A binder at this site had to cover an oily stretch of helical surface, rich in leucine, valine and aromatic rings, while accommodating the aspartates, glutamines and histidine set among them. The target was a DUF2605 domain-containing protein from Cyanobacteriota, and the binder was a nanobody. All structures and binding outcomes here were predicted from modelled interfaces, and none was measured.

Target sequence: MPPDHPDNEADTQATLLAQVLSPLLDDFQYWFQRSLTLLEAGPLQGTSAEDQAKLLTRVQQAMAETQTAASLLAVTDGQVGVDPAQVMHWHALVAECWVVARRHRSLSS

Starting nanobody: DVQLVESGGGLVQAGGSLRLSCAASGFTISDYWMYWGRQAPGKGREWVSGISPGGGRPAYASSVKGRFTISRDNAKNTLYLQMNNLKPEDTALYYCARLTFDDDYNKLFLYWGQGTQVTVSS

Co-folded model of the target and the binder:
């Protein structure tokens, strides 16, 4: 039986987490960019102008944050991680953007 | 309790195909980034593929891109890895993982299953 037990779990986790961080940040930037394109194209059906403007501002800030995190990860060869709470905030924002986009599409002909 | 149980591994000839399954319980897989990793004999564990929450956007390590496809079935709460054109260097113990946020320690970590063995003969 292979003795490949993760006794060094902390070191293994850090190494593997660093490997997944780059595609994770790329995924956030991809969805935030698509969301910015939608939010800037014109009024969304199903979302008030006030809520659209607030969402646009939040997505602009998140895009800047993810770009900064990706740059730091790249120049430090993965030595600088990301704040886990920040990842959860970005995840929630992407989900919110998907709801808004889906609602707009369903109400548009 | 969160559990991840991999299955579908086995012995296959080079050029062959396998589909791995990862049955998840204790959470809804479409709410999380889900990953496959592998560990070859004498090597460290490496990332293979991931899929984002919601509609699912896949990502792949360069060594498997074009040959492997990650997917999920939300009704079965199951993650899949379709592996085609298998090579001897794909021989490894394959693990699925969930990206997890630990509120108590403000930490982000990968929660791993027990793994399923894939052996590719030449």
């Amino acid at each position: 039986m292979p003795p490949d037990h993760p006794d060094n779990e902390a070191d293994t986790q850090a190494t593997l987490l660093a490997q997944v961080l780059s595609p994770l940040l790329d995924d956030f930037q991809y969805w935030f960019q698509r969301s910015l394109t939608l939010l800037e194209a014109g009024p969304l059906q199903g979302t008030s102008a006030e809520d659209q403007a607030k969402l646009l501002t939040r997505v602009q800030q998140a895009m800047a944050e993810t770009q900064t995190a990706a740059s730091l990860l790249a120049v430090t060869d993965g030595q600088v991680g990301v704040d886990p709470a920040q990842v959860m905030h970005w995840h929630a924002l992407v989900a919110e953007c998907w709801v808004v986009a889906r609602r707009h599409r369903s109400l548009s002909s | 309790d969160v559990q991840l149980v991999e299955s579908g591994g086995g012995l296959v000839q080079a050029g062959g195909s396998l589909r791995l399954s990862c049955a998840a319980s204790g959470f809804t897989i479409s709410d999380y980034w889900m990953y496959w990793g592998r560990q070859a004999p004498g090597k460290g564990r490496e990332w293979v593929s991931g899929i984002s929450p919601g509609g699912g956007r896949p990502a792949y390590a360069s060594s498997v891109k074009g040959r492997f496809t990650i997917s999920r079935d939300n009704a079965k709460n199951t993650l899949y890895l379709q592996m085609n054109n298998l090579k001897p260097e794909d021989t490894a113990l394959y693990y699925c993982a969930r990206l997890t946020f630990d509120d108590d320690y403000n930490k982000l970590f990968l929660y791993w299953g027990q793994g399923t063995q894939v052996t590719v003969s030449s």

Residues are numbered sequentially, without an antibody scheme. Each round was built on and compared with the reference, the best design so far.

Round 1 introduced tyrosine 35 to arginine and leucine 108 to tyrosine, which sharply lowered predicted affinity. Tyr35 in CDR1 had rested on target Val20, and Leu108 in CDR3 on target Leu17, Pro84 and Val87. The variant could not be placed reliably. A charge or a larger ring could each have disturbed these nonpolar contacts.

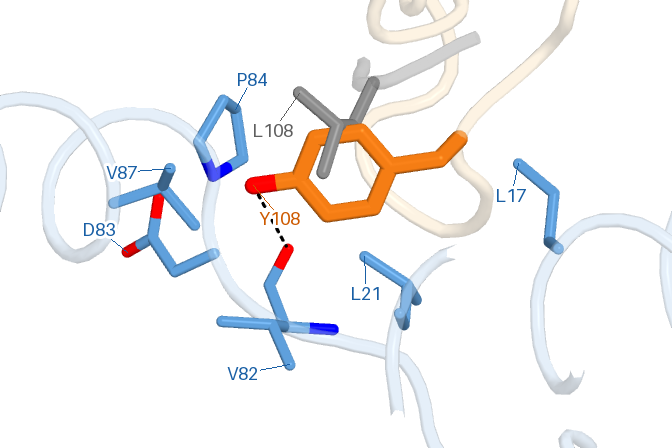
Leucine 108 to tyrosine, with the old side chain gray, the new one orange and target residues, including Leu17, Pro84 and Val87, blue. These views use one predicted model apiece and draw its polar contacts as dashes; the text goes by what most predictions agree on, which may be fewer bonds.

With phenylalanine 101 to aspartate in place in round 2, predicted binding fell steeply. The CDR3 ring had covered target Pro84, Ala85 and Met88, and no dependable pose emerged without it. A small carboxylate was probably costly to strip of water against so hydrophobic a patch.

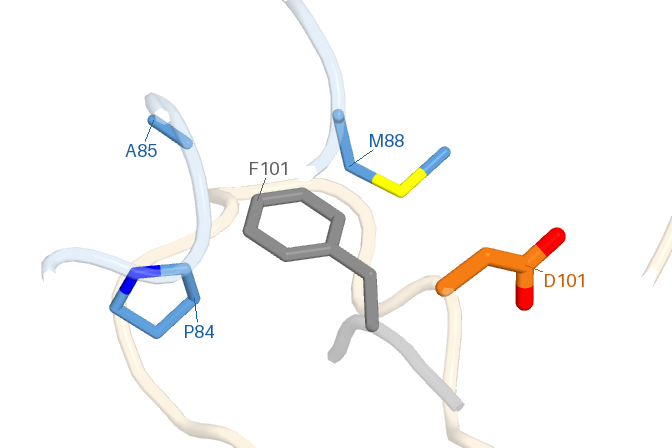
Phenylalanine 101 to aspartate, overlaid on the earlier pose beside target Pro84, Ala85 and Met88.

Round 3 set asparagine 106 to valine against the reference, and the prediction was worse. This CDR3 asparagine had only grazed target Asp83, Pro84 and Ala85, and the variant's placement was uncertain, so the contacts did not explain the loss.

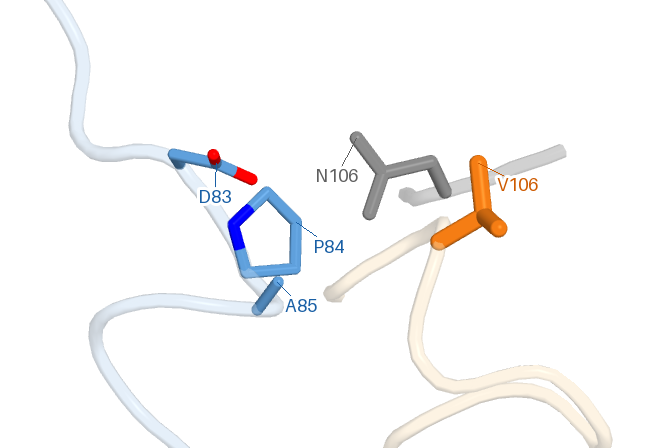
Asparagine 106 to valine near target Asp83, Pro84 and Ala85.

When glycine 54 to phenylalanine was introduced in round 4, the modelled complex was tighter. The CDR2 glycine had scarcely reached target Trp98, whereas the ring lay against target Phe28, Trp31, His91, Val94 and Trp98. Filling this largely aromatic hollow apparently outweighed the packing lost at binder Pro53 and Leu99. Binder Asn106 also settled onto target Pro84, and the variant became the reference.

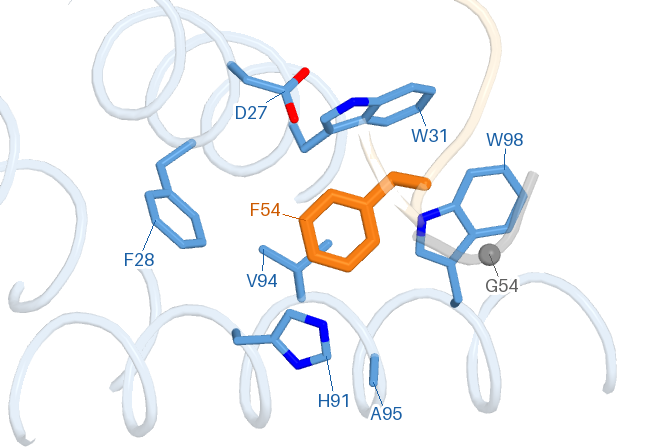
Glycine 54 to phenylalanine among target Phe28, Trp31, His91, Val94 and Trp98.

Introducing proline 53 to serine and arginine 57 to methionine in round 5 greatly lowered predicted affinity. In the reference, CDR2 Arg57 formed a salt bridge with target Asp27, hydrogen-bonded to the backbone of Asp26 and leaned on Tyr30 and Trp31. Methionine merely brushed Asp27. Position 53 stayed at the edge of target His91 either way, making the arginine the likelier loss.

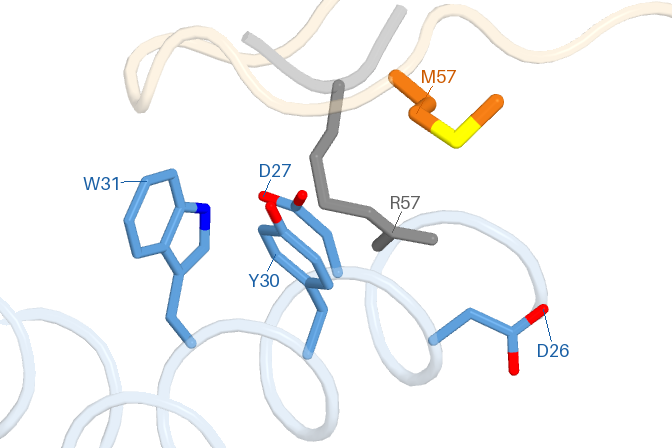
Arginine 57 to methionine beside target Asp26, Asp27, Tyr30 and Trp31.

With arginine 57 to lysine alone in round 6, computed binding fell. Lysine kept the charge but held no lasting contact with the target, and binder Phe54 lost target Phe28. Charge alone seemed insufficient, perhaps because arginine's flat guanidinium can both donate several hydrogen bonds and lie against rings.

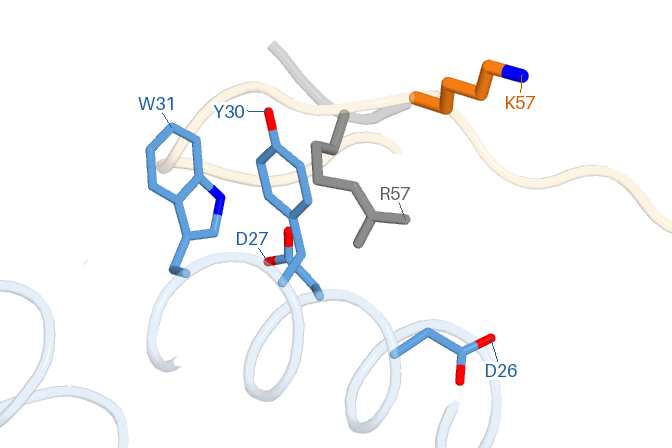
Arginine 57 to lysine with target Asp26, Asp27, Tyr30 and Trp31.

Round 7 compared asparagine 106 to phenylalanine with the reference, and the prediction was far worse. In this reference, binder Asn106 sat on target Pro84 and hydrogen-bonded to Asp83 and the backbone of Ala85. The ring could make neither bond and only skimmed Pro84, while binder Phe101 lost target Ala85. A small polar side chain appeared to suit this spot, consistent with the earlier valine result.

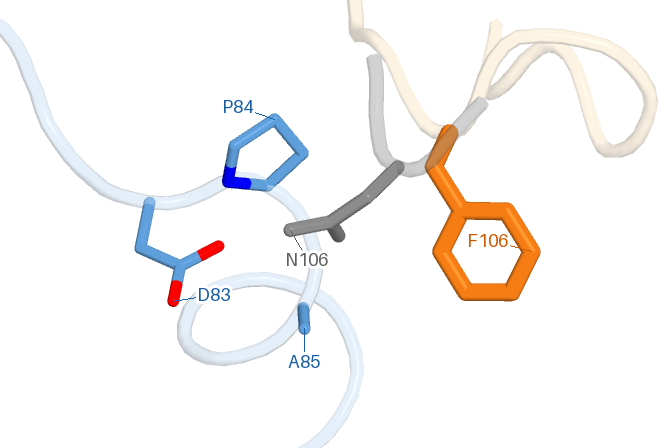
Asparagine 106 to phenylalanine beside target Asp83, Pro84 and Ala85.

When arginine 57 to isoleucine was introduced in round 8, the predicted complex was weaker. Isoleucine preserved the packing against target Tyr30 and Trp31 but gave up the polar links to Asp26 and Asp27. Binder Ser52 also lost its hydrogen bond to target Asp27, and new bonds elsewhere evidently did not compensate.

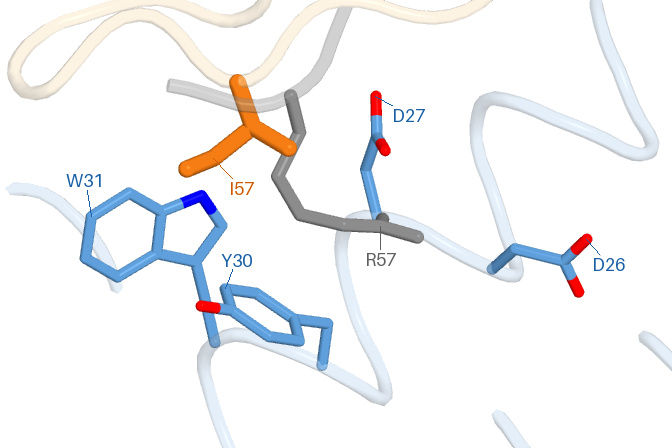
Arginine 57 to isoleucine near target Asp26, Asp27, Tyr30 and Trp31.

Round 9 introduced arginine 57 to valine and asparagine 106 to methionine, lowering expected affinity by a wide margin. Valine still met target Tyr30 and Trp31, while methionine hardly reached Pro84 and Ala85. Both positions lost their bonds to target aspartates, and the two costs may have added up.

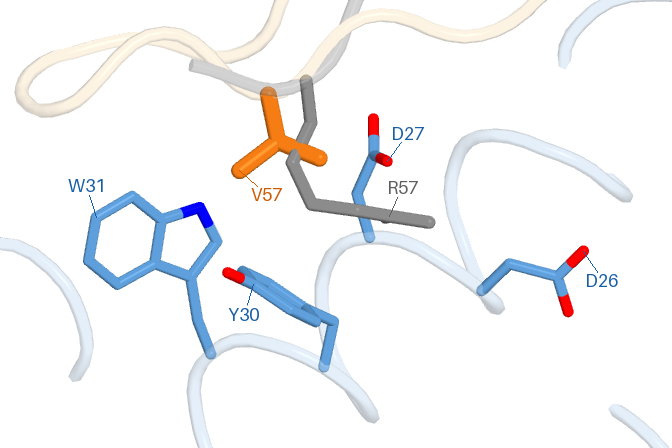
Arginine 57 to valine beside target Asp26, Asp27, Tyr30 and Trp31.

With tryptophan 33 to isoleucine and leucine 108 to tryptophan in round 10, predicted binding dropped sharply. Trp33 in CDR1 had spanned target Leu24, Phe28 and His91, and the variant had no trustworthy pose. Isoleucine may have left a gap there, or the new tryptophan may have crowded target Leu17, Pro84 and Val87.

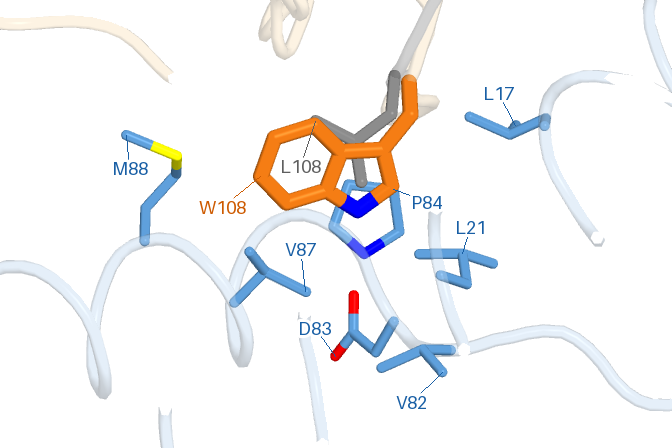
Leucine 108 to tryptophan, overlaid on the earlier pose near target Leu17, Pro84 and Val87.

Round 11 paired phenylalanine 54 to leucine with leucine 110 to serine, and was predicted to bind worse than the reference. Leu54 reached only target Ala95 and Trp98, while Ser110 in CDR3 let go of target Leu16. The pose also shifted, so the loss could not be assigned to either substitution.

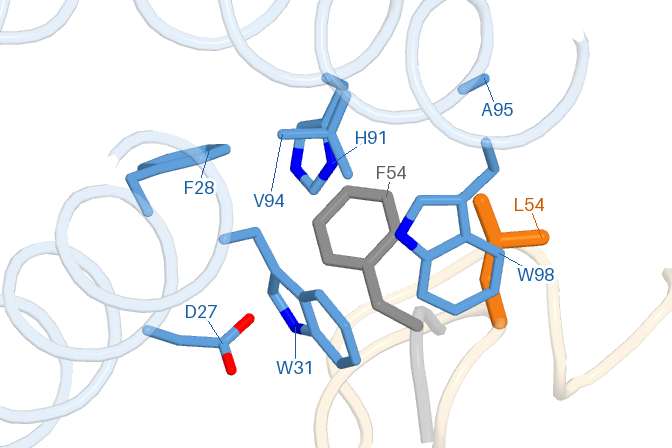
Phenylalanine 54 to leucine among target Phe28, Trp31, His91, Ala95 and Trp98.

When tyrosine 35 to valine, phenylalanine 54 to histidine and phenylalanine 109 to leucine were introduced in round 12, the modelled complex was tighter. His54 kept a ring against target Trp31 and Val94, hydrogen-bonded to His91 and made a backbone hydrogen bond to Trp31. Binder Val35 retained target Val20, and position 109 remained peripheral. The new bonds offered a plausible explanation, although no substitution was isolated. All three were carried forward.

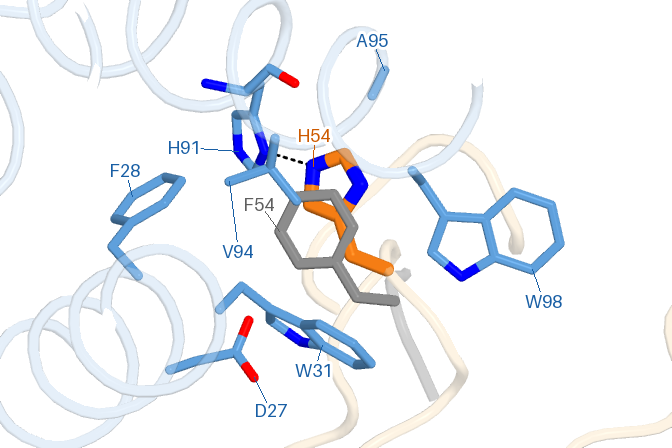
Phenylalanine 54 to histidine among target Trp31, His91, Val94 and Trp98.

Introducing tryptophan 33 to tyrosine and histidine 54 to phenylalanine in round 13 strongly lowered predicted affinity. Binder Trp33 had covered target Pro23, Leu24 and Asp27, whereas tyrosine met Val20 and Leu24. Binder Phe54 recovered the contacts it had made in round 4, which cast more suspicion on the smaller ring at 33, though losing the histidine's hydrogen bonds may also have mattered.

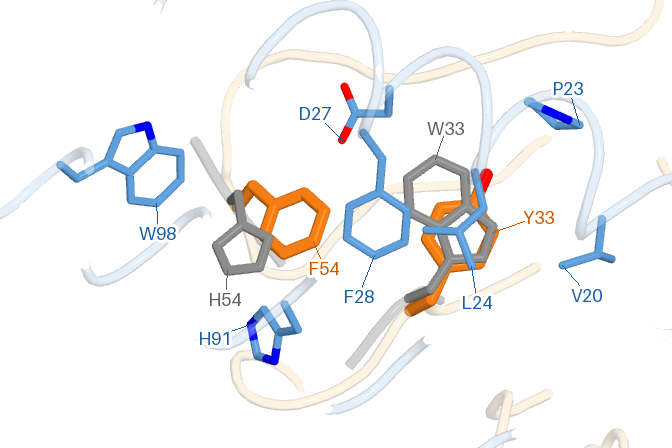
Tryptophan 33 to tyrosine and histidine 54 to phenylalanine, with target Val20, Pro23, Leu24, Phe28 and His91.

With proline 53 to glutamine and leucine 110 to proline in round 14, computed binding fell a long way. Binder Pro53 had rested on target His91, while binder Leu110 had covered target Leu16, Leu17 and Val20 and made a backbone hydrogen bond to Gln13. Proline lacks an amide hydrogen and restricts the backbone, so it may have broken that arrangement, but the model gave no reliable pose to check.

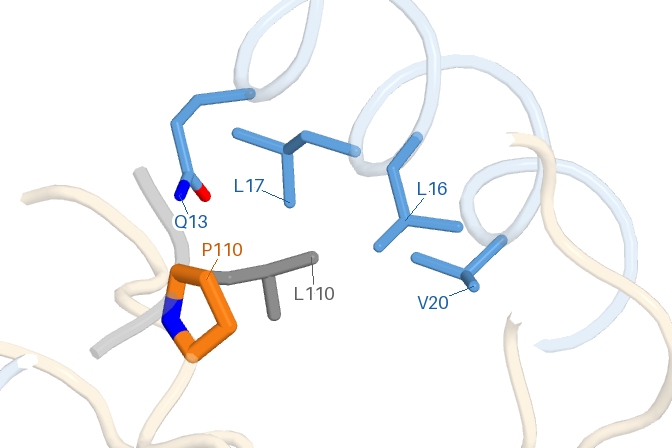
Leucine 110 to proline beside target Gln13, Leu16, Leu17 and Val20.

Round 15 set arginine 57 to phenylalanine against the reference, with a far worse prediction. The variant could not be positioned with confidence. A ring might have suited target Tyr30 and Trp31, but it could not replace the salt bridge to Asp27.

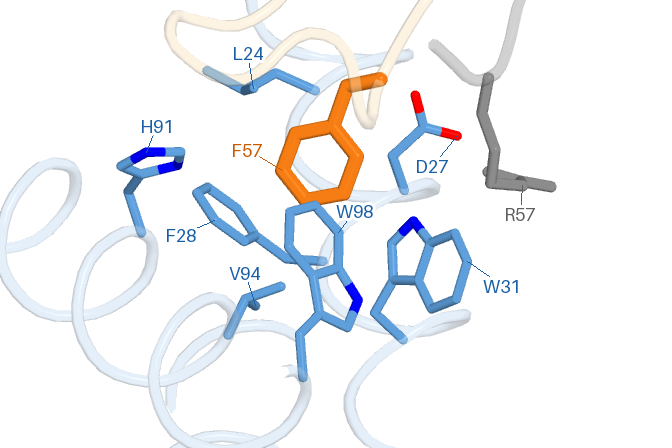
Arginine 57 to phenylalanine with target Asp27, Phe28, Trp31 and His91.

When valine 35 to phenylalanine and aspartate 104 to serine were introduced in round 16, the predicted complex was tighter. Binder Phe35 reached target Leu24 as well as Val20. Binder Leu99 regained target Leu24, Phe101 regained target Ala85, and Asn106 bonded to target Asp83. Fuller hydrophobic packing was a likely cause. Position 104 made no stable contact before or after, but an indirect effect through CDR3 shape or charge remained possible. Both substitutions entered the reference.

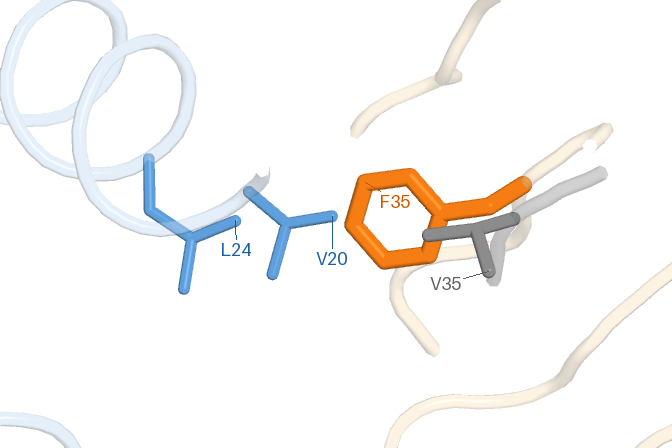
Valine 35 to phenylalanine beside target Val20 and Leu24.

Introducing leucine 108 to glutamine in round 17 lowered predicted affinity. Glutamine left target Pro84 and Val87 to lie against Val82 and hydrogen-bond to its backbone, and binder Phe101 slipped from target Ala85 and Met88 to Val87. The new bond apparently did not repay the disturbed packing.

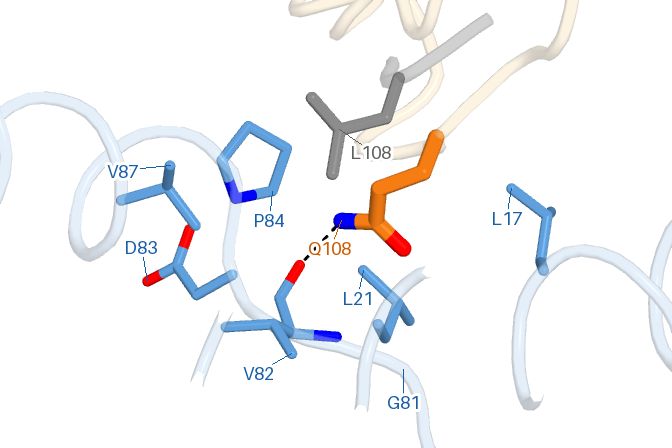
Leucine 108 to glutamine near target Val82, Pro84 and Val87.

The best design overall came from round 16 and was predicted to bind far better than the start, with a confidently modelled interface. Its net substitutions were tyrosine 35 to phenylalanine, glycine 54 to histidine, aspartate 104 to serine and phenylalanine 109 to leucine.

Final nanobody: DVQLVESGGGLVQAGGSLRLSCAASGFTISDYWMFWGRQAPGKGREWVSGISPHGGRPAYASSVKGRFTISRDNAKNTLYLQMNNLKPEDTALYYCARLTFDDSYNKLLLYWGQGTQVTVSS

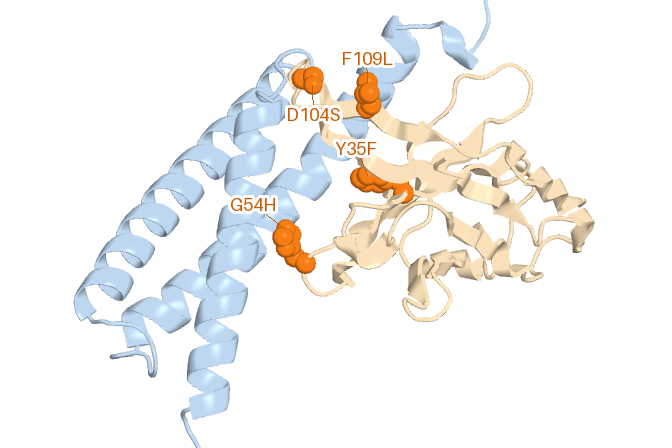
The final complex, with the target pale blue, the binder pale orange and side chains that differ from the start as orange spheres.

The predictions favored a well-fitted hydrophobic face on the binder: Trp33 and Phe35 over the target's Val20 and Leu24 patch, Phe101 and Leu108 over its Pro84 to Met88 stretch, and Leu110 against its Leu16 and Leu17. Framework Arg45, Trp47 and Trp112 extended that face but were never varied. Binder position 54 did best with a ring beside target Trp31 and His91, with histidine also offering hydrogen bonding.

Beside the target's aspartates, the predictions favored specific polar partners: binder Arg57 for Asp26 and Asp27, and binder Asn106 for Asp83 and the nearby backbone. They argued against hydrophobic replacements at either position, against even lysine at 57, and against aspartate at 101 or glutamine at 108. Smaller residues at 33, arginine at 35, bulky rings at 108 and serine or proline at 110 also looked worth avoiding, although each was seen only alongside another substitution.